A lone tyrosine stood out as the only aromatic residue at this site, set in a strand among charged and small side chains. The target was a STAS domain-containing protein from Aliamphritea, possibly just one domain of it, and the binder was an antibody Fv. All structures and binding effects described here were computed, and only experiments could confirm them.

Target sequence: MAPFSCKPEAPDTLLLSGDLIFATAEHARQVTEARLAERTGRVVMDFSEISRVDSSALAFWLSCQRLAERNSLSLEAYNFPDEMVQMAELVGLSSSRIWK

Starting Fv: VH: DVQLQESGPSLVKPSQTLSLTCSVTGDSITDGHWSWIRKFPGNRLEYMGYVDSNGGTYYNPSLKSRISITRDTSKNQYYLDLNSVTTEDTATYYCANGSPEYWGQGTLVTVSA VL: DIVLTQSPATLSVTPGNSVSLSCRASQSVNRNLHWYQQKSHESPRLLIKYTDFLESGIPSRFSGSGSGTDFTLSINSVETEDFGMYFCQQRKKKPQTFGGGTKLEIK

Computed backbone of the complex, before any changes:
């Protein structure tokens, strides 16, 4: 199990790494929401270093979106793992175009 | 605003070690990625490596064990050491932070006998 | 290593006209493709990150598009300060790599 990390790479960019699975999801949510709470305007979440995902990754993403909505952040995700995109499509979230 | 400034020799002899310093103001080097990038004659850019917020490093495999990137958080500086240089290491060397969003002014280093 | 091929190598344009610059990747970089401008005797300047995310302070005449292996930087109504070199960069896979550049010059 690779530990989850959310690091600022640039002022408006958060780099996510490690596993985003059931065992890591609550920690991932807590640390990532803390990073988002420090920010305003446009924020990028870069998933390119996320390794393993399960359905908890979608719950994680939706939680980040809800926080962004409450705080009026323009949150965009980049480099979603293919498995995450596939799971999102299966549950009808493919029309949510804030990931790229 | 973050400002980066390269310093070091402009001329290095083959087989020596190229050593450069990046002095950073406006932000702490304990936050973010702090990198070295070089531009060869002919406009080819090469990403050399970085030191991250935890002091971890990444090095481009093309430089193998010749490269070392270190930092001194008390001086807010980070460093490039490139061992066993040849004329092919002649380039403009940049320190950089972010994506990189912030770049130093660049310093030309010539490797010549 | 992922190779980025930029075309054309040189593009001559009269100010006021619009241009498109191409960057092609040897394998998919998803949307982790970034664009830089470098004018003579200056450091590179980030224009666009993640294909189409315009950096703060960059004029809206710059835009990016594409995904996977084919990417485009567009400049609508080129201005005299836009002349210089343009580089693409991928950060999907280490080592991060740059394209060979496109020189934008006055016609």
């Amino acid at each position: 199990m690779a530990p989850f990390s959310c690091k600022p790479e640039a002022p408006d960019t958060l780099l996510l790494s490690g596993d985003l699975i059931f065992a890591t999801a609550e920690h991932a949510r807590q640390v990532t929401e803390a990073r988002l709470a420090e920010r305003t305007g446009r924020v990028v979440m870069d998933f390119s270093e996320i390794s393993r995902v399960d359905s908890s990754a979608l719950a994680f993403w939706l939680s980040c979106q809800r926080l962004a909505e409450r705080n009026s952040l323009s949150l965009e995700a980049y480099n979603f793992p293919d498995e995450m995109v596939q799971m999102a499509e299966l549950v009808g979230l493919s029309s949510s175009r804030i990931w790229k | 605003d973050v400002q980066l400034q390269e310093s070091g020799p402009s001329l290095v002899k083959p087989s020596q070690t190229l050593s450069l310093t990046c002095s950073v103001t406006g932000d702490s080097i304990t936050d973010g990625h702090w990198s070295w990038i070089r531009k060869f004659p002919g406009n080819r850019l090469e990403y050399m490596g970085y030191v991250d917020s935890n002091g971890g490093t990444y090095y481009n495999p093309s430089l193998k064990s010749r490269i070392s990137i270190t930092r001194d958080t008390s001086k807010n500086q980070y460093y490039l050491d490139l061992n066993s240089v040849t004329t092919e290491d002649t380039a403009t060397y940049y320190c950089a932070n972010g994506s990189p969003e912030y770049w130093g002014q660049g310093t030309l280093v010539t490797v010549s006998a | 290593d992922i190779v980025l091929t930029q075309s054309p190598a040189t593009l001559s344009v009269t100010p006021g006209n619009s241009v498109s610059l191409s960057c092609r990747a040897s394998q998919s970089v998803n949307r982790n493709l970034h664009w830089y401008q470098q004018k003579s005797h200056e450091s590179p300047r980030l224009l666009i990150k993640y294909t189409d995310f315009l950096e703060s302070g960059i004029p809206s005449r710059f835009s990016g598009s594409g995904s996977g292996t084919d990417f485009t930087l567009s400049i609508n109504s080129v201005e005299t300060e836009d002349f210089g070199m343009y580089f693409c960069q991928q950060r999907k896979k280490k080592p991060q790599t740059f394209g060979g550049g496109t020189k934008l010059e006055i016609k």

Binder residues carry H: for the heavy chain or L: for the light chain, and target residues have no prefix. Numbering runs sequentially along each chain, not by an antibody scheme. Each candidate was made from and compared with the template, the best design up to that point.

In the starting model, L:Y50 of CDR-L2 lay against that tyrosine, Y78, and against T13, V44 and D46, while L:F53 rested on R42 and V44. Salt bridges joined H:D52 to K7, L:K49 to D12, L:D52 to K100 and L:R91 to E9. H:E101 and L:E55 sat near D12, and L:R31 near K100, in each case beside a like charge.

H:G98L + L:T51V + L:F53L + L:E55M was predicted to weaken binding greatly. H:G98, in CDR-H3, had only grazed E9 and A10, and L:T51 had no stable contact. The other swaps removed the ring lying on R42 and V44 and an acid close to D12. The model could not place this candidate reliably, so the new contacts were unknown and no single swap could be blamed.

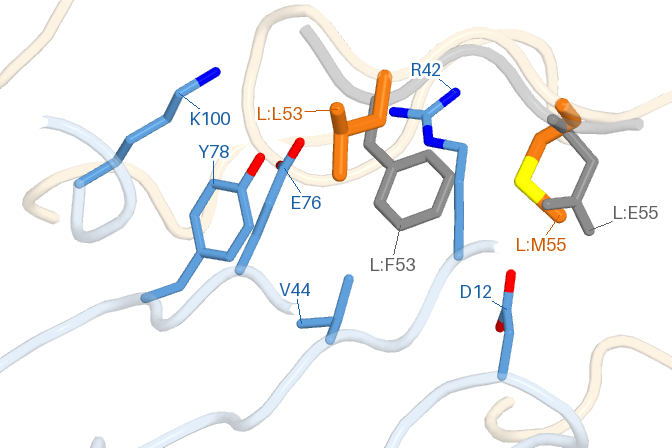
L:F53L and L:E55M laid onto the template pose near D12, R42, V44 and Y78, with old side chains gray, new ones orange and target residues blue. The close-ups each come from a single predicted structure, whose polar contacts are dashed; the description keeps to bonds found in a majority of the models.

H:D31G + H:G98N + L:Y50T + L:L54Y was also expected to be a much weaker binder. H:D31 had brushed P8 and L:L54 had brushed R42, whereas L:Y50 had made broad contact and a hydrogen bond to D46. Threonine is too short to cover the same surface, which made it a plausible cause, though the swaps were not separated and no dependable pose emerged.

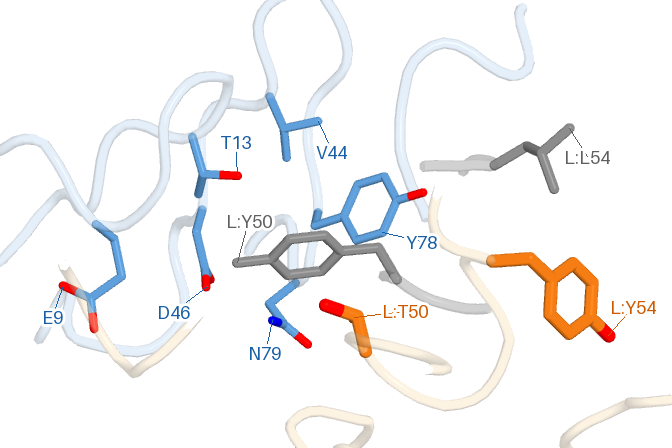
L:Y50T and L:L54Y with target residues T13, V44, D46 and Y78.

L:D52N, in CDR-L2, was computed to be unfavorable. Asparagine keeps roughly the shape of aspartate but lacks the charge that had paired with K100. The pose became uncertain, suggesting that this salt bridge had helped hold the loop in place.

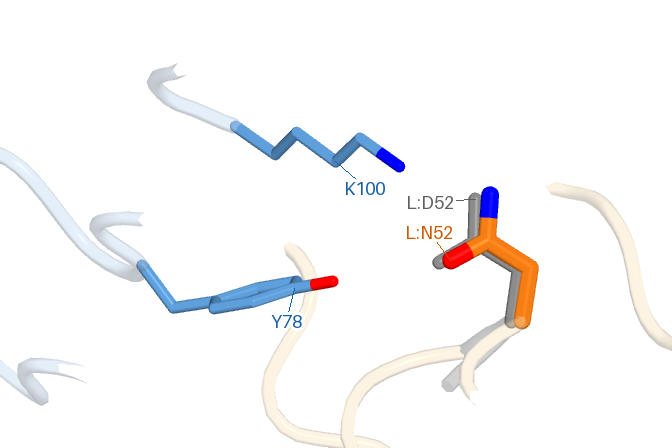
L:D52N laid onto the template pose beside Y78 and K100.

With L:Y50K, the Fv was far less likely to bind, by the model. Lysine might in principle have paired with D46, but no well-defined complex resulted. A flexible, charged chain was probably a poor substitute for a flat ring across T13, V44 and Y78.

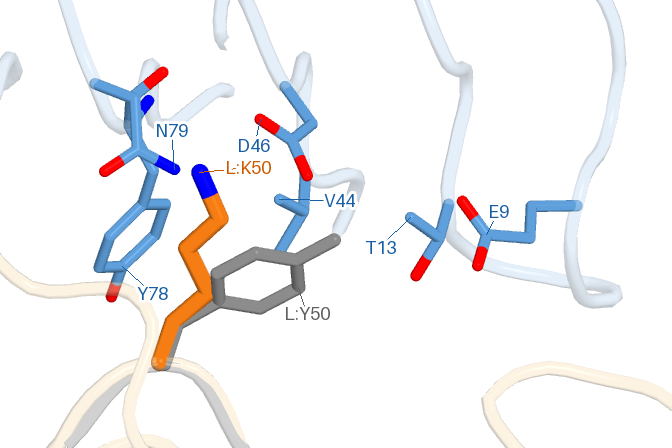
L:Y50K laid onto the template pose among T13, V44, D46 and Y78.

The framework swap L:K49R was predicted to be strongly deleterious. The lysine had formed a salt bridge with D12 and a hydrogen bond to T13. Arginine kept the charge, yet the placement of the Fv became unreliable. Its bulkier tip may not have fitted, although the contacts did not establish this.

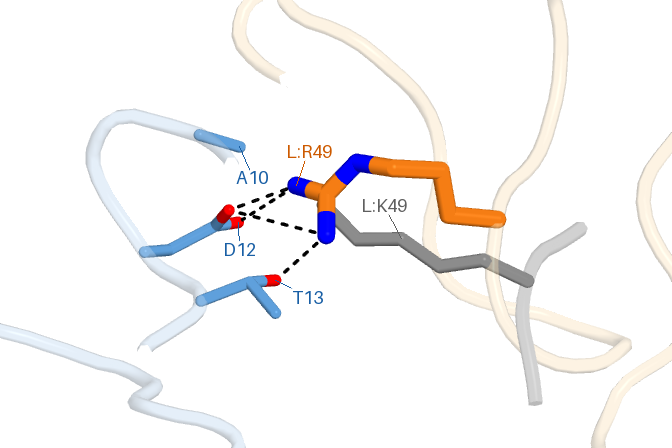
L:K49R with target residues A10, D12 and T13.

H:D52T + L:N32I + L:Y50W + L:R91K was predicted to weaken binding. It removed the CDR-H2 acid paired with K7, altered the CDR-L3 base paired with E9, and enlarged the ring on Y78. L:N32 had lain at the edge of D46, S48 and N79. Without a trustworthy pose or single swaps, tryptophan could not be judged on its own.

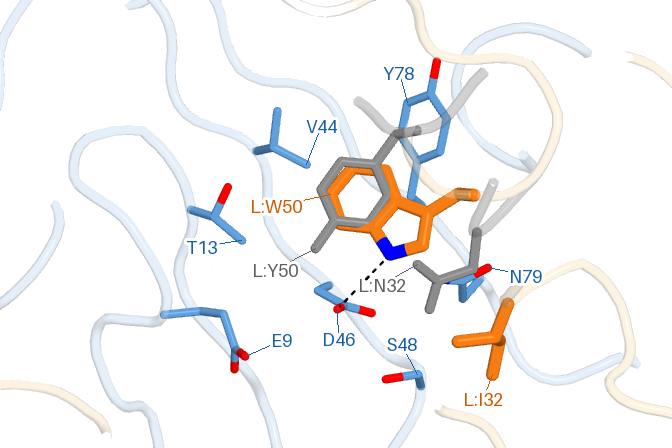
L:Y50W and L:N32I with V44, D46, S48, Y78 and N79.

L:Y50E was computed to be highly unfavorable. It gave up the ring and put an acid where the tyrosine had bonded to D46, and the model settled on no clear arrangement. Since lysine had fared similarly, loss of the ring's packing was a simpler explanation than the sign of the charge.

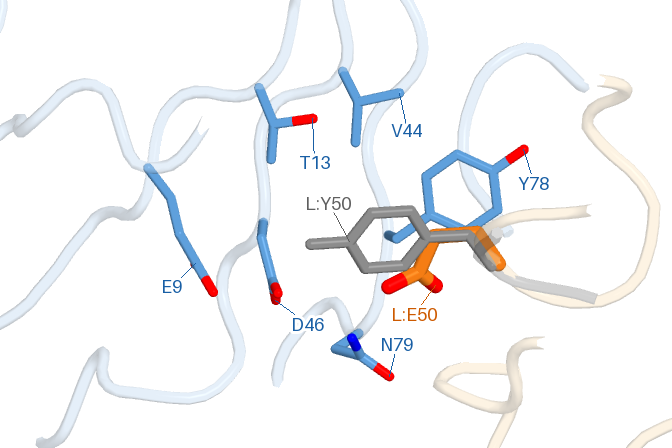
L:Y50E laid onto the template pose among T13, V44, D46 and Y78.

H:G98R was predicted to strengthen binding greatly, and it became the template. Where glycine had hardly reached the target, arginine lay along E9 and L15, formed salt bridges with E9 and D46, and hydrogen-bonded to S48. Its long stem and positive tip appeared well suited to a leucine flanked by acids. The pose shifted as well: H:H33 met L15, H:Y50 bonded to E49 and H:S99 bonded to E9, while L:Y50 drew away from D46.

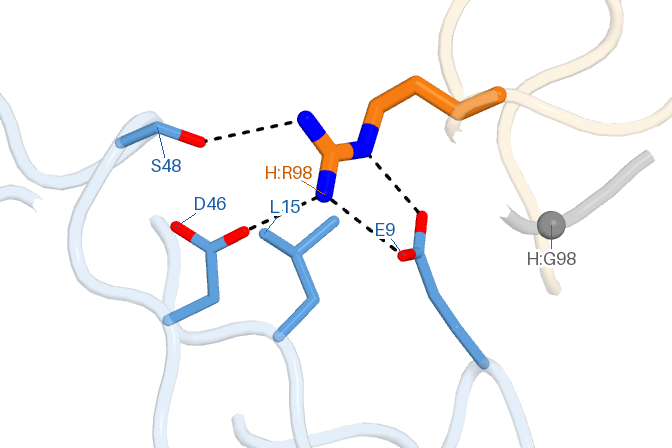
H:G98R with E9, L15, D46 and S48, the earlier binder laid onto the candidate's pose.

L:N30F, in CDR-L1, was computed to be favorable and was carried forward. The asparagine had made no lasting contact, but phenylalanine rested against K100. A ring can lie along the hydrocarbon part of a lysine, and this added surface apparently outweighed the loss of the hydrogen bond from H:R98 to S48.

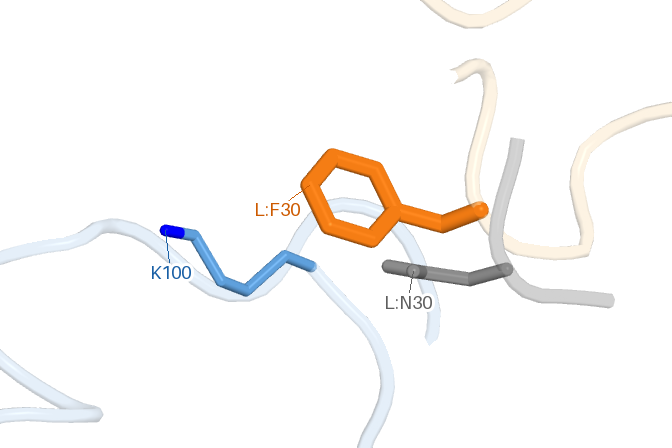
L:N30F beside target residue K100.

H:D31N + H:R98H + L:Y50I + L:R91Y was expected to be a far weaker binder. H:D31 and L:R91 had been peripheral in this template, near K7 and P8 and near N79, respectively. The likelier costs were replacing the arginine that bridged E9 and D46 with a shorter, mostly neutral histidine, and removing the ring on V44 and Y78. No pose was firm enough to tell these apart.

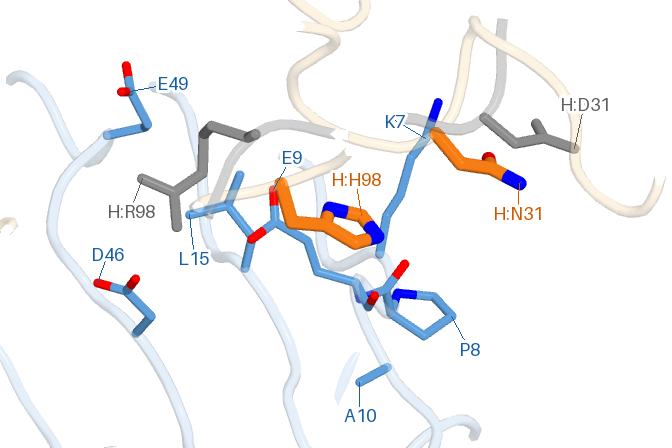
H:R98H and H:D31N laid onto the template pose near K7, P8, E9, L15 and D46.

L:Y50F was predicted to be deleterious. Phenylalanine lay on V44 and Y78 just as tyrosine had, and the hydroxyl it lacked had no steady hydrogen bond in this template. The contacts therefore did not explain the decline.

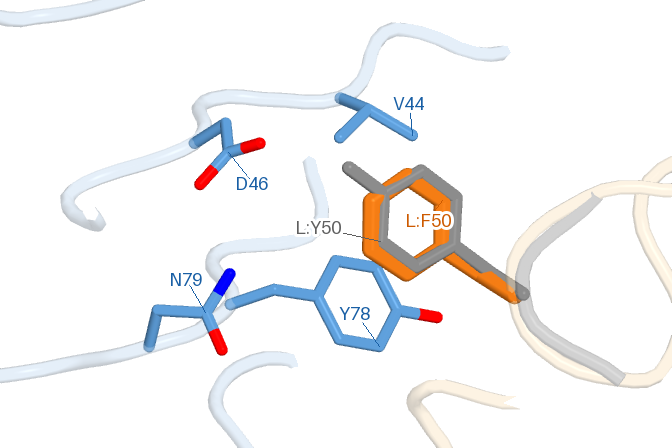
L:Y50F with V44, D46, Y78 and N79.

H:E101I + L:Y50F + L:E55M + L:K92Q was more likely to bind, by the model, and all four swaps entered the template. H:E101 and L:E55 had both been uncomfortably close to D12. Now H:I101 lay against E9, having left A10, and L:M55 against E9 and A10, so relief of charge repulsion was a reasonable inference. L:F50 spread across T13, V44, D46 and Y78. L:Q92 gave up the lysine's packing on K100 and its hydrogen bond to that residue's backbone.

The pose moved again. H:D27 gained a salt bridge with K7, and H:D31 gained hydrogen bonds to S5 and S17. H:H33 left L15, H:Y50 lost its bond to E49, and H:N97 lost one to the E9 backbone. No individual swap could take the credit, but L:Y50F, unfavorable alone in the predictions, was evidently acceptable in this company.

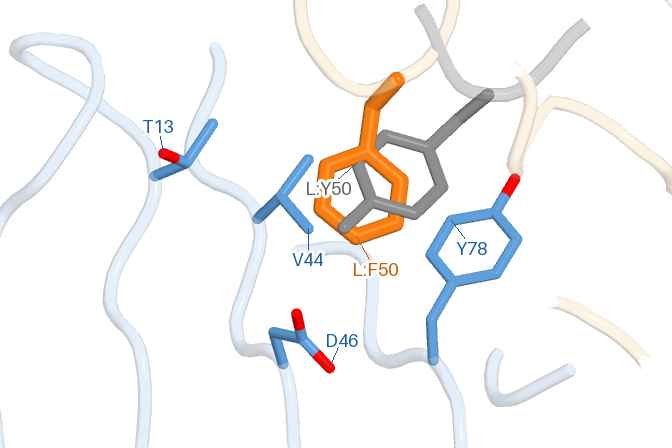
L:Y50F with T13, V44, D46 and Y78.

H:G32F + L:F50D + L:D52A + L:L54F was predicted to weaken binding sharply. It put an acid in place of the ring next to D46 and removed the salt bridge from L:D52, whose partner was now R42. It also added bulk at H:G32, close to S17 and E49, and at L:L54, close to A10 and P11. Any of these might have contributed, and the model found no convincing placement.

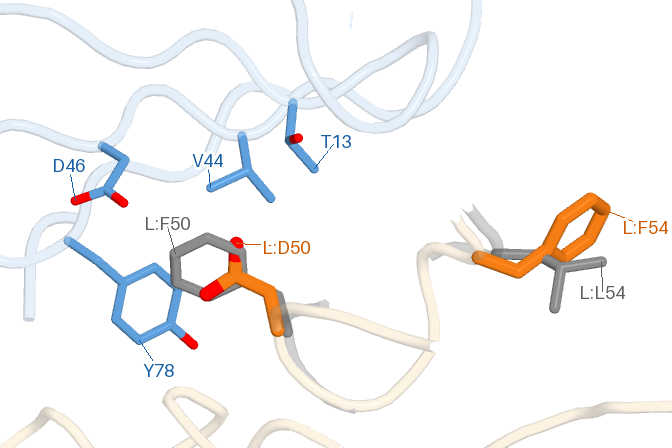
L:F50D and L:L54F laid onto the template pose, with T13, V44, D46 and Y78 drawn.

H:D31N + H:R98V + H:I101F + L:F53L was computed to be very unfavorable. H:N31 kept none of the aspartate's bonds to S5, S17 and K7. H:V98 still touched L15 and made a backbone hydrogen bond to E49, but the salt bridge with E9 was gone. H:F101 only skimmed E9, and L:L53 held D12 and V44 while losing T13 and R42. Elsewhere, H:D27 parted from K7, and the backbone bonds from H:H33 to E49 and L:R91 to N79 disappeared. The losses were too widespread to assign to one swap.

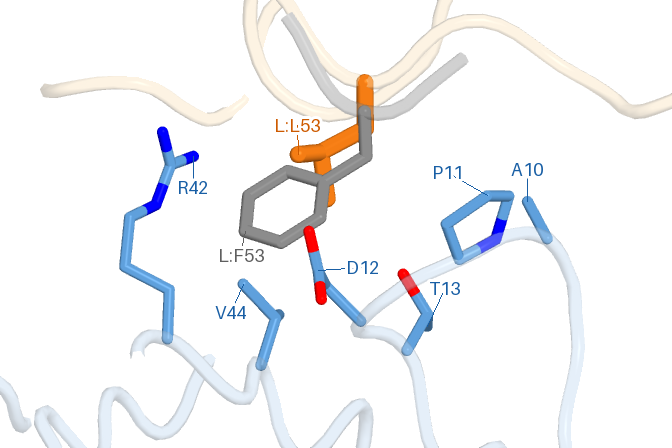
L:F53L with D12, T13, R42 and V44.

For H:H33R + L:F50K + L:F53T + L:L54I, the model indicated a Fv much less likely to bind. H:H33 had lain against E49, and L:L54 had been marginal. The other swaps stripped both CDR-L2 rings from the surface around T13 and V44, a plausible source of the loss, though the uncertain pose left this unconfirmed.

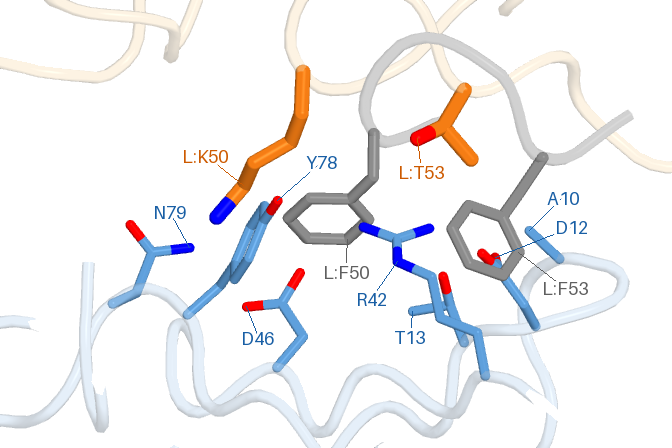
L:F50K and L:F53T with D12, T13, R42, D46 and Y78.

L:F50L was expected to be a much weaker binder. Leucine retained Y78 but no longer reached T13, V44 or D46. L:R31 gained packing on Y78 and L:K49 a salt bridge with D46, while L:F30 slipped off Y78, H:S99 lost E9 and L:R91 lost N79. This single swap suggested that hydrophobicity was not enough, and that the position needed a ring's breadth.

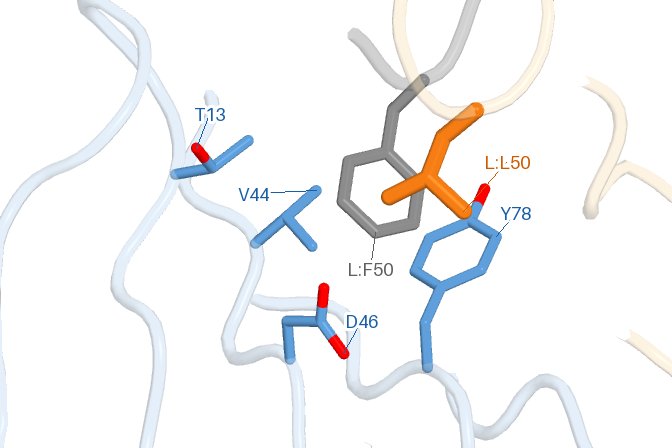
L:F50L with T13, V44, D46 and Y78.

The best design overall carried H:G98R + H:E101I + L:N30F + L:Y50F + L:E55M + L:K92Q. It was predicted to bind far more strongly than the starting Fv, and its interface was modelled with confidence.

Final Fv: VH: DVQLQESGPSLVKPSQTLSLTCSVTGDSITDGHWSWIRKFPGNRLEYMGYVDSNGGTYYNPSLKSRISITRDTSKNQYYLDLNSVTTEDTATYYCANRSPIYWGQGTLVTVSA VL: DIVLTQSPATLSVTPGNSVSLSCRASQSVFRNLHWYQQKSHESPRLLIKFTDFLMSGIPSRFSGSGSGTDFTLSINSVETEDFGMYFCQQRQKKPQTFGGGTKLEIK

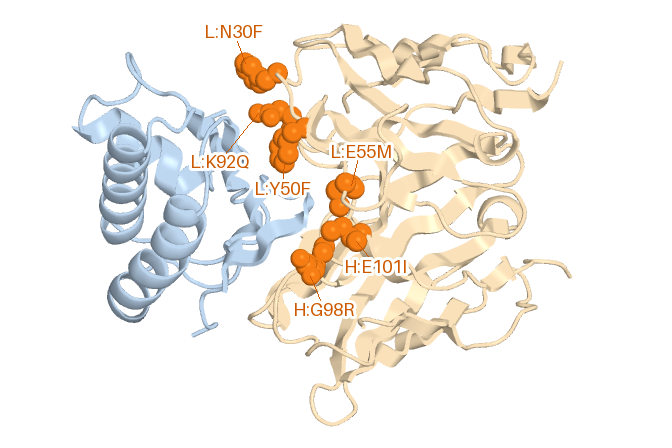
The whole final complex, with the target pale blue, the binder pale orange and side chains that differ from the start as orange spheres.

The predictions favored an arginine at H:98, lying along L15 and paired with E9, and an aromatic ring at L:50 over T13, V44, D46 and Y78. Whether tyrosine or phenylalanine served better there seemed to depend on the surrounding swaps. They also favored a phenylalanine at L:30 against K100 and Y78, an acid at L:52 facing K100 or R42, and lysine at L:49 near D12 or E9. With support only from combined swaps, they favored a ring at L:53 over R42 and V44, an aspartate at H:31 for S5, K7 and S17, and uncharged, hydrophobic side chains at H:101 and L:55.

The choices to avoid, by these predictions, were charged or aliphatic residues at L:50, loss of the charge at L:52, arginine at L:49 and, more tentatively, acids crowded against D12 or shorter side chains at H:98.